User: A tryptophan sits on a helix in the binding site of my target, a DUF4365 domain-containing protein. I have a 63-residue minibinder for it, with a short strand and two helices.

Target: MGTLDTSACKEWFSVSYVQALAYAAGYTVMIDTVDHLGVDLEIKDRAMRVDVQMKCTEESAAAEDYLSYNLDVRTYNLLSDPGRNVPAYLFVVEVPELRENWISALEDGIHLRKCGYFANMSLLPPTGNRVTKSVRLSRTNKLTVESLDRLMKEARGMA

Starting binder: MKLKFSKKQRKEFLEFLKQDNAYQTEKLKKSGEASPEEIKAFQEEFSEFIKDFAEAFKELDNN

The predicted pose of the binder on its target:
């Protein structure tokens, strides 16, 4: 186990998780090297693009219909801004407590634990003068090849 | 999530991991929140992780 802050490892893993998914679904991912729009990456093909803020959190023992994630207000308002040209999503990947269990090689591929979820930030209203704003991600909004393809096709209607 | 990768996808994924490693390392350096030793440990841990992927993908090619 490294001496590095767990937060940096989680951030790296969440981006890698989505990259693996996008490659399997046939989309291109670009890391946002300029953090002025509140996003970590862009997922795209020839016709459409979405902006994504990536987050990672440890799984909870509690059984709930949603995952709750607190965003700082600046990031929340950048992602939910109605003036955006393309949709912005919050993706949150839940990981096991022990980093050694996050990823393993399989005979015919890779296993990335546990599950990712998404929320369409373009559908949310701006917030007031709070320090943070909680975003709920329905556990039915799982990041899969099928759901990624659906959200990319929905973005086409905005372009 | 379990994923199957073609040979092309394996190459592209490994290249992305290297790109992300460079990006995350620079982000960590600019934050001022990590010592040089912590940054080096982060790079080494990423290197080992990427090596594990490459070894797993090599085993798939033997099937």
């Amino acid at each position: 186990m490294g001496t590095l802050d767990t937060s940096a490892c989680k951030e790296w893993f969440s981006v890698s998780y989505v990259q693996a998914l996008a490659y399997a679904a046939g989309y291109t991912v670009m890391i946002d090297t300029v953090d002025h729009l509140g996003v970590d990456l862009e997922i795209k093909d020839r016709a459409m693009r979405v902006d994504v803020q990536m987050k990672c959190t440890e799984e909870s023992a509690a059984a709930e219909d949603y995952l709750s994630y607190n965003l700082d207000v600046r990031t929340y308002n950048l992602l939910s801004d109605p003036g955006r040209n393309v949709p912005a999503y919050l993706f949150v990947v839940e990981v096991p407590e022990l980093r050694e269990n996050w990823i393993s090689a399989l005979e015919d591929g890779i296993h990335l634990r546990k599950c990712g979820y998404f929320a369409n930030m373009s559908l949310l209203p701006p917030t007031g003068n709070r320090v943070t704003k909680s975003v709920r991600l329905s556990r039915t909004n799982k990041l899969t090849v099928e759901s990624l393809d659906r959200l990319m096709k929905e973005a086409r209607g905005m372009a | 999530m379990k994923l199957k990768f073609s040979k092309k996808q394996r190459k592209e994924f490994l290249e992305f991991l290297k790109q992300d490693n460079a990006y995350q390392t620079e982000k960590l350096k600019k934050s001022g929140e990590a010592s040089p030793e912590e940054i080096k440990a982060f790079q080494e841990e990423f290197s080992e992780f990427i090596k594990d992927f490459a070894e797993a993908f090599k085993e798939l090619d033997n099937n």

How should I take your answers about mutations in the binder?

Model: All structures and outcomes here are computed predictions, plausible but unconfirmed by measurement.

User: In the binder's first helix, F13 rests against target Q19, A20 and Y23. Will the target be bound less tightly after F13L?

Model: Yes, less tightly, by prediction. No reliable bound arrangement emerges, perhaps because leucine cannot cover the surface that the ring does. The starting design stays.

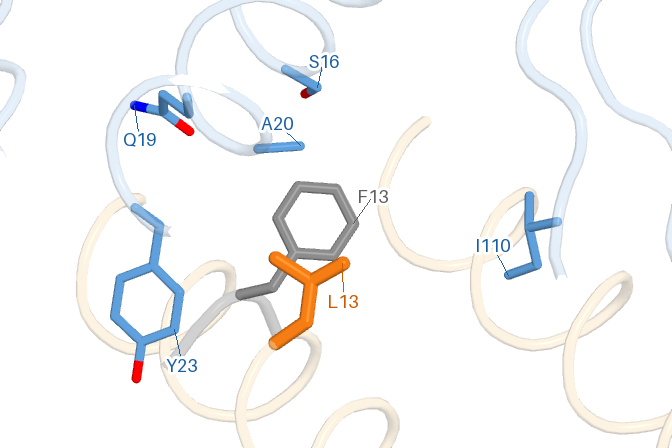
F13L, with the old side chain gray, the new one orange, and target residues including Q19, A20 and Y23 blue. The close-ups each come from a single predicted structure, whose polar contacts are dashed; only those that persist from model to model count as bonds in the text.

User: In the second helix, E45 forms a salt bridge with target R99. Is E45A expected to increase affinity?

Model: Yes, an increase is expected, making this the best design so far. Alanine meets the target's tryptophan, W12, and the binder shifts, its D20 hydrogen-bonding to target Q19 and its Q24 and K27 reaching target I31. A small side chain may let the helices settle better.

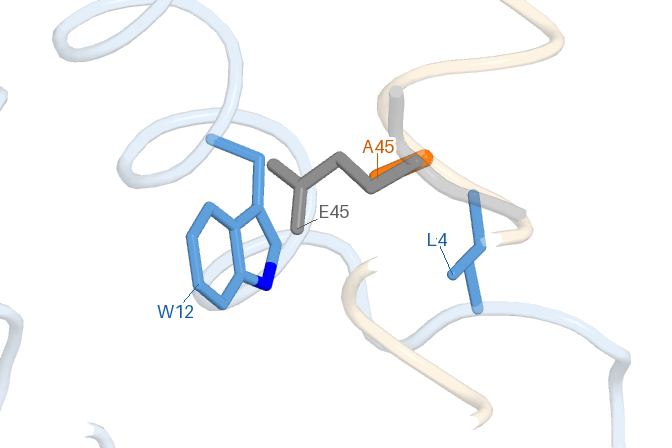
E45A near target L4 and W12, with the old binder overlaid on the new pose.

User: Binder F16 touches target Y23, and E48 grazes target R99. Tell me whether F16Y+E48R binds better or worse than the best design so far.

Model: Neither; predicted binding is about equal, so the pair is dropped. Y16 only brushes target Q19 and V29, while R48 lies against target R99. New first-helix contacts may offset the repulsion between those arginines.

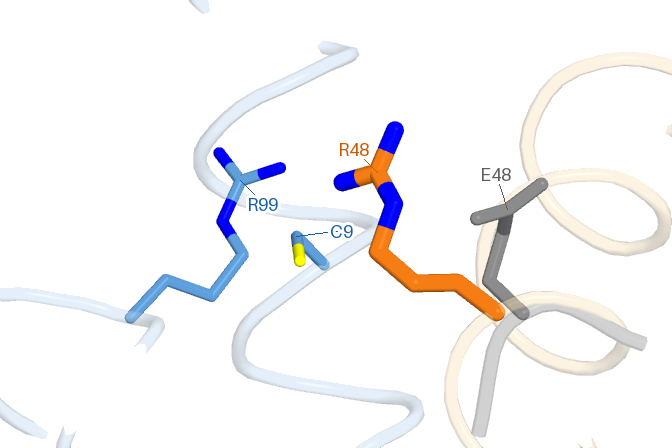
E48R beside target C9 and R99.

User: Binder loop residue F5 touches target Y23 and I110 and shares a backbone hydrogen bond with D108; binder L28 touches target V34. Will binding be less tight after F5V+L28V?

Model: Yes, far less tight in the prediction, with no dependable pose. Both mutations remove hydrophobic bulk, and either could be responsible.

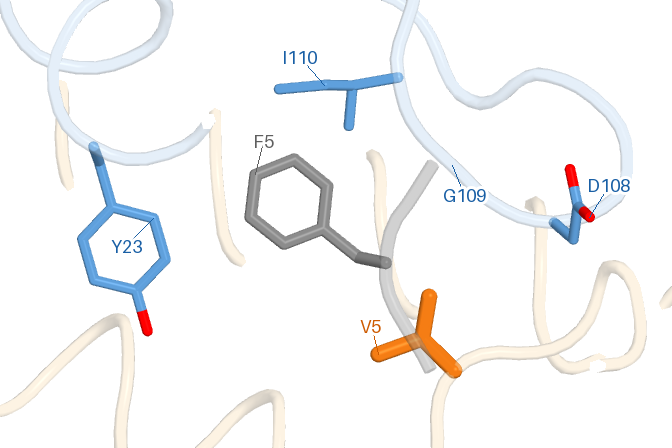
F5V overlaid on the earlier pose, near target Y23, D108 and I110.

User: In the second helix, P36 has no lasting target contact, and E44 skims target T3 and L4. Is P36K+E44F expected to raise affinity?

Model: Yes, a rise is expected, and both carry forward. K36 also lacks a steady partner, F44 lies against target L4, and binder F49 gains target I103. The added hydrophobic contact plausibly helps, though this trial cannot separate the mutations.

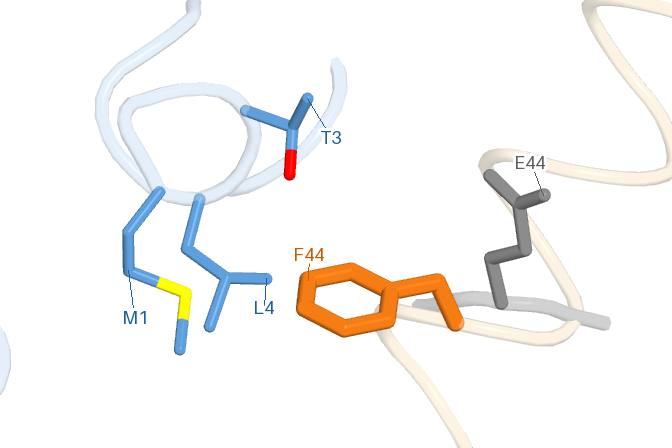
E44F beside target M1, T3 and L4.

User: Binder F49 nestles among target W12, F13, R99, W102 and I103. Does F49W leave binding better or worse?

Model: Far worse, as modelled. Tryptophan keeps those neighbours and hydrogen-bonds to the backbone of target C9, but binder F16, F46 and D52 lose contacts. The larger ring may push the helices out of position.

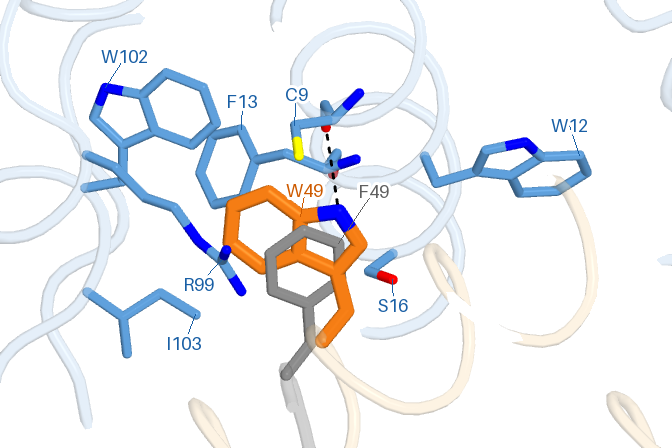
F49W among target C9, W12, F13, W102 and I103.

User: Binder Q24 touches target I31, and F49 occupies that same pocket. Will the target be held less tightly after Q24F+F49Y?

Model: Yes, much less tightly, the prediction says, and the binder's placement becomes uncertain. Burying tyrosine's hydroxyl could be costly, but so could the bulk of F24.

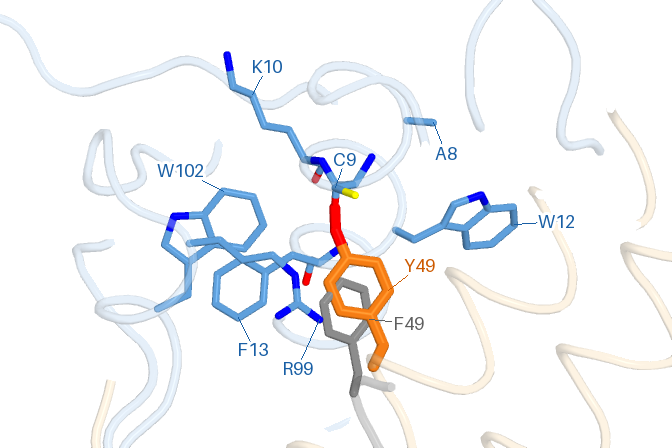
F49Y near target C9, W12, F13 and W102.

User: Binder K27 bonds to the backbone of target I31 and forms a salt bridge with D32; binder A56 touches target S104 and A105. Should K27E+A56I increase affinity?

Model: No; a large decrease is expected. E27 trades those bonds for contact with target T33, while I56 adds target I103 and I110. Reversing the charge near an aspartate may hurt, as may crowding by isoleucine.

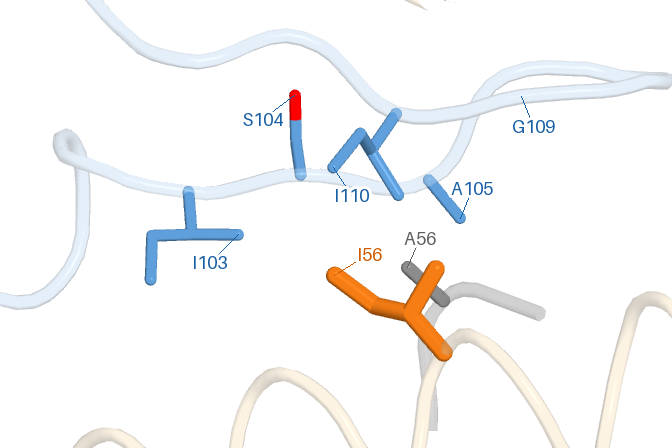
A56I beside target I103, S104, A105 and I110.

User: In the second helix, F53 sits against target A20, I103, I110 and L112. Tell me whether F53W makes binding better or worse.

Model: Much worse, by prediction. Tryptophan retains those partners and adds target S16, yet binder K2, F16 and F46 lose contacts. It is probably too large to fit without disturbing the surrounding interface.

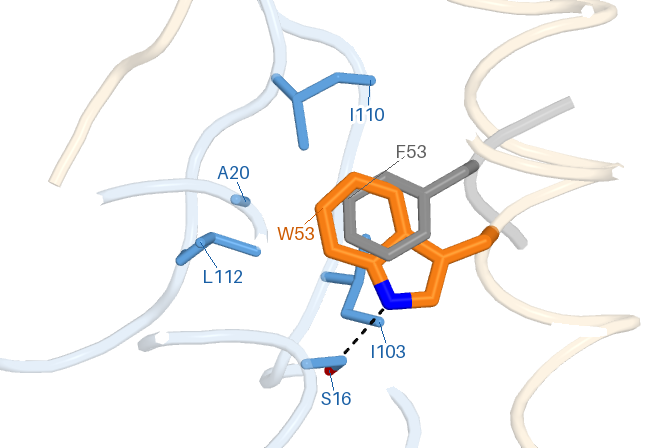
F53W among target S16, A20, I103, I110 and L112.

User: Will the target be bound less tightly with F53S in that same hydrophobic patch?

Model: Yes, far less tightly as computed, with no trustworthy pose. Small, polar serine presumably leaves the patch unfilled, so phenylalanine appears well matched in size.

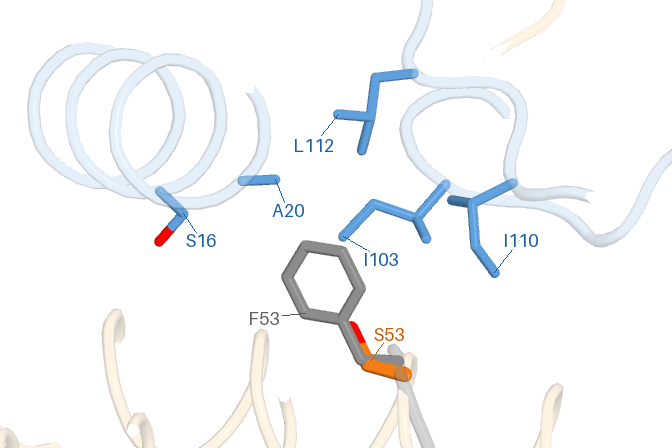
F53S overlaid on the earlier pose, near target A20, I103, I110 and L112.

User: Binder F46, also in the second helix, now touches target Q19. Is F46M expected to increase affinity?

Model: Yes, an increase is expected, and it joins the best design so far. Methionine contacts target W12 and S16 instead. Its flexible chain may follow the tryptophan's surface better than a rigid ring can.

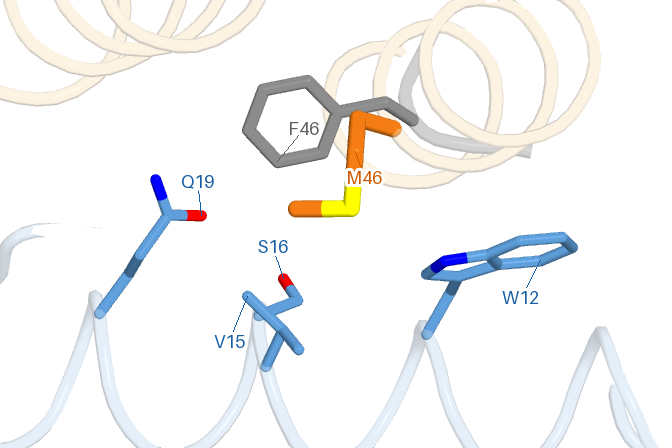
F46M beside target W12, V15, S16 and Q19.

User: Binder K27 still holds the target's I31 backbone and D32 side chain, while A41 touches target W12. Is binding better or worse with K27R+A41I?

Model: Better, as predicted, and both are kept. R27 hydrogen-bonds to the backbone of target D32, and I41 only grazes target L4, A8 and W12. Farther away, binder L3, F5 and Q9 gain contacts with target L21, A20 and Y23, respectively. The local contacts do not clearly explain the improvement.

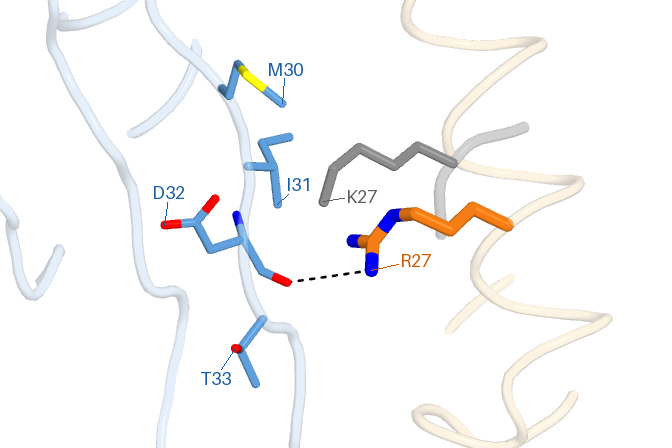
K27R near target I31, D32 and T33.

User: Binder K4 forms a salt bridge with target D108, and F49 now touches target C9, W12, F13, W102 and I103. Will K4R+F49V loosen binding?

Model: No, modelled binding is about equally tight, and neither is adopted. R4 keeps the salt bridge and rests against target D108, while V49 retains only target W12 and F13. The pocket may tolerate a smaller residue, or gains around the binder's strand may compensate.

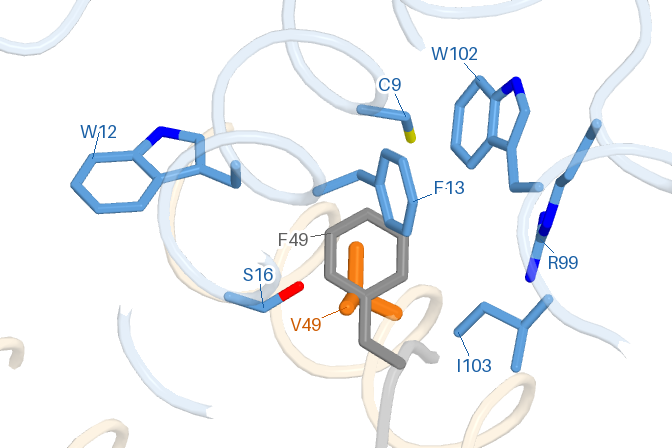
F49V among target C9, W12, F13, W102 and I103.

User: Binder F13 still contacts target Q19, A20 and Y23. Is F13L expected to increase affinity in this changed background?

Model: No; a large decrease is expected. Leucine keeps only target Y23, and binder L3 and F5 lose target A24 and A20, respectively. The ring seems to support the neighbouring packing too.

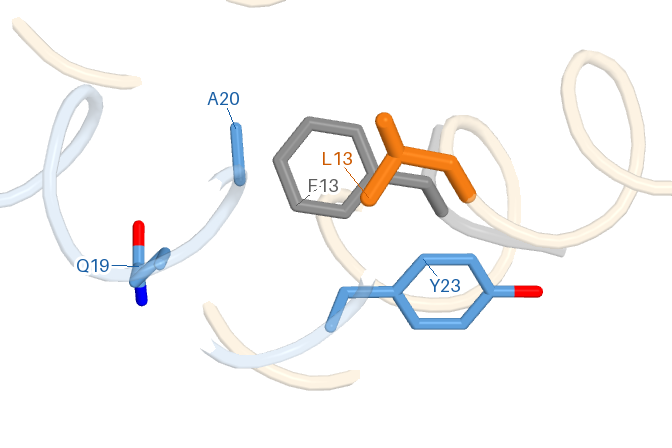
F13L beside target Q19, A20 and Y23.

User: Binder L17 brushes target Q19, and L60 lies against target A105, D108, G109 and I110. Tell me whether L17D+L60F binds better or worse.

Model: Far worse in the prediction, without a reliable pose. Aspartate might disrupt packing between the binder's helices, or phenylalanine might crowd the target's turn.

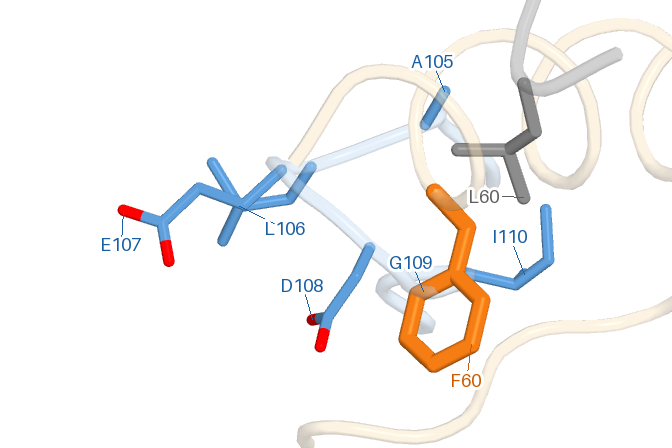
L60F overlaid on the earlier pose, near target A105, D108, G109 and I110.

User: Binder Q9 touches target Y23, which F13 contacts along with target Q19 and A20. Will the target be bound less tightly after Q9M+F13M?

Model: Yes, far less tightly by prediction, and no convincing complex emerges. Losing the ring would fit both F13L trials, although Q9M may contribute.

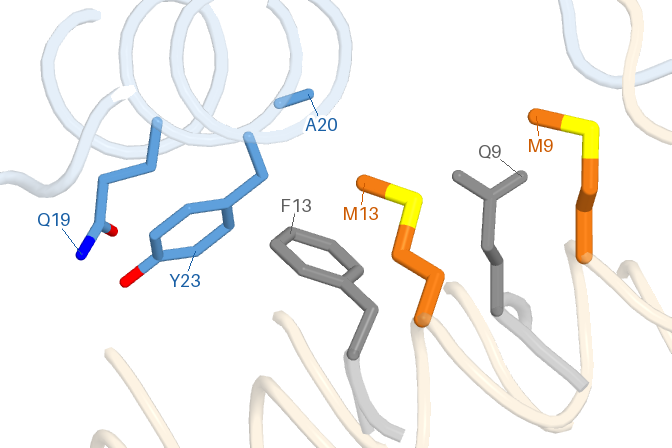
Q9M+F13M near target Q19, A20 and Y23.

User: Which design is best overall, and what does this target want?

Model: The best carries K27R+P36K+A41I+E44F+E45A+F46M. It is predicted to bind far better than the start, with a confidently modelled interface.

Final binder: MKLKFSKKQRKEFLEFLKQDNAYQTERLKKSGEASKEEIKIFQFAMSEFIKDFAEAFKELDNN

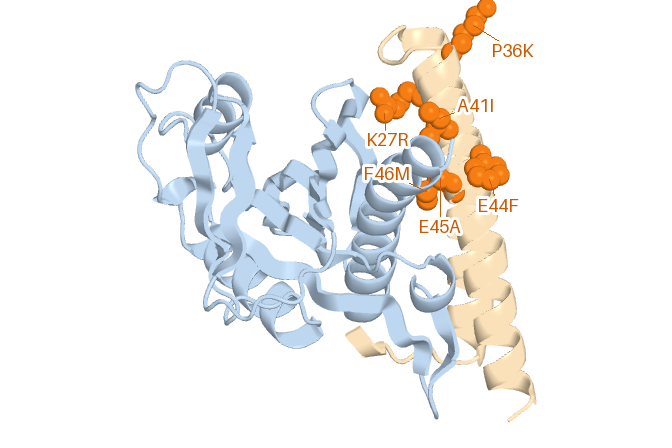
The final complex, with the target pale blue, the binder pale orange and the changed side chains as orange spheres.

The predictions favor a broad hydrophobic interface with polar edges. Binder M1 and L3 pair through their backbones with the target strand around I110 and L112, while a positive residue at binder position 4 meets target D108. Phenylalanine is favored at binder position 13, against target Q19, A20 and Y23, and at 53, against target A20, I103, I110 and L112.

Around target W12, the predictions favor small alanine at binder position 45, flexible methionine at 46 and phenylalanine at 49, where valine is tolerated alongside K4R. Paired mutations suggest, less firmly, keeping binder F5, L17, L28 and L60, with a positive hydrogen-bond donor at 27 and a hydrophobic residue at 44.

They disfavor tryptophan at binder position 49 or 53, serine at 53, and losing the ring at 13. A larger side chain can touch more of this target and still weaken predicted binding.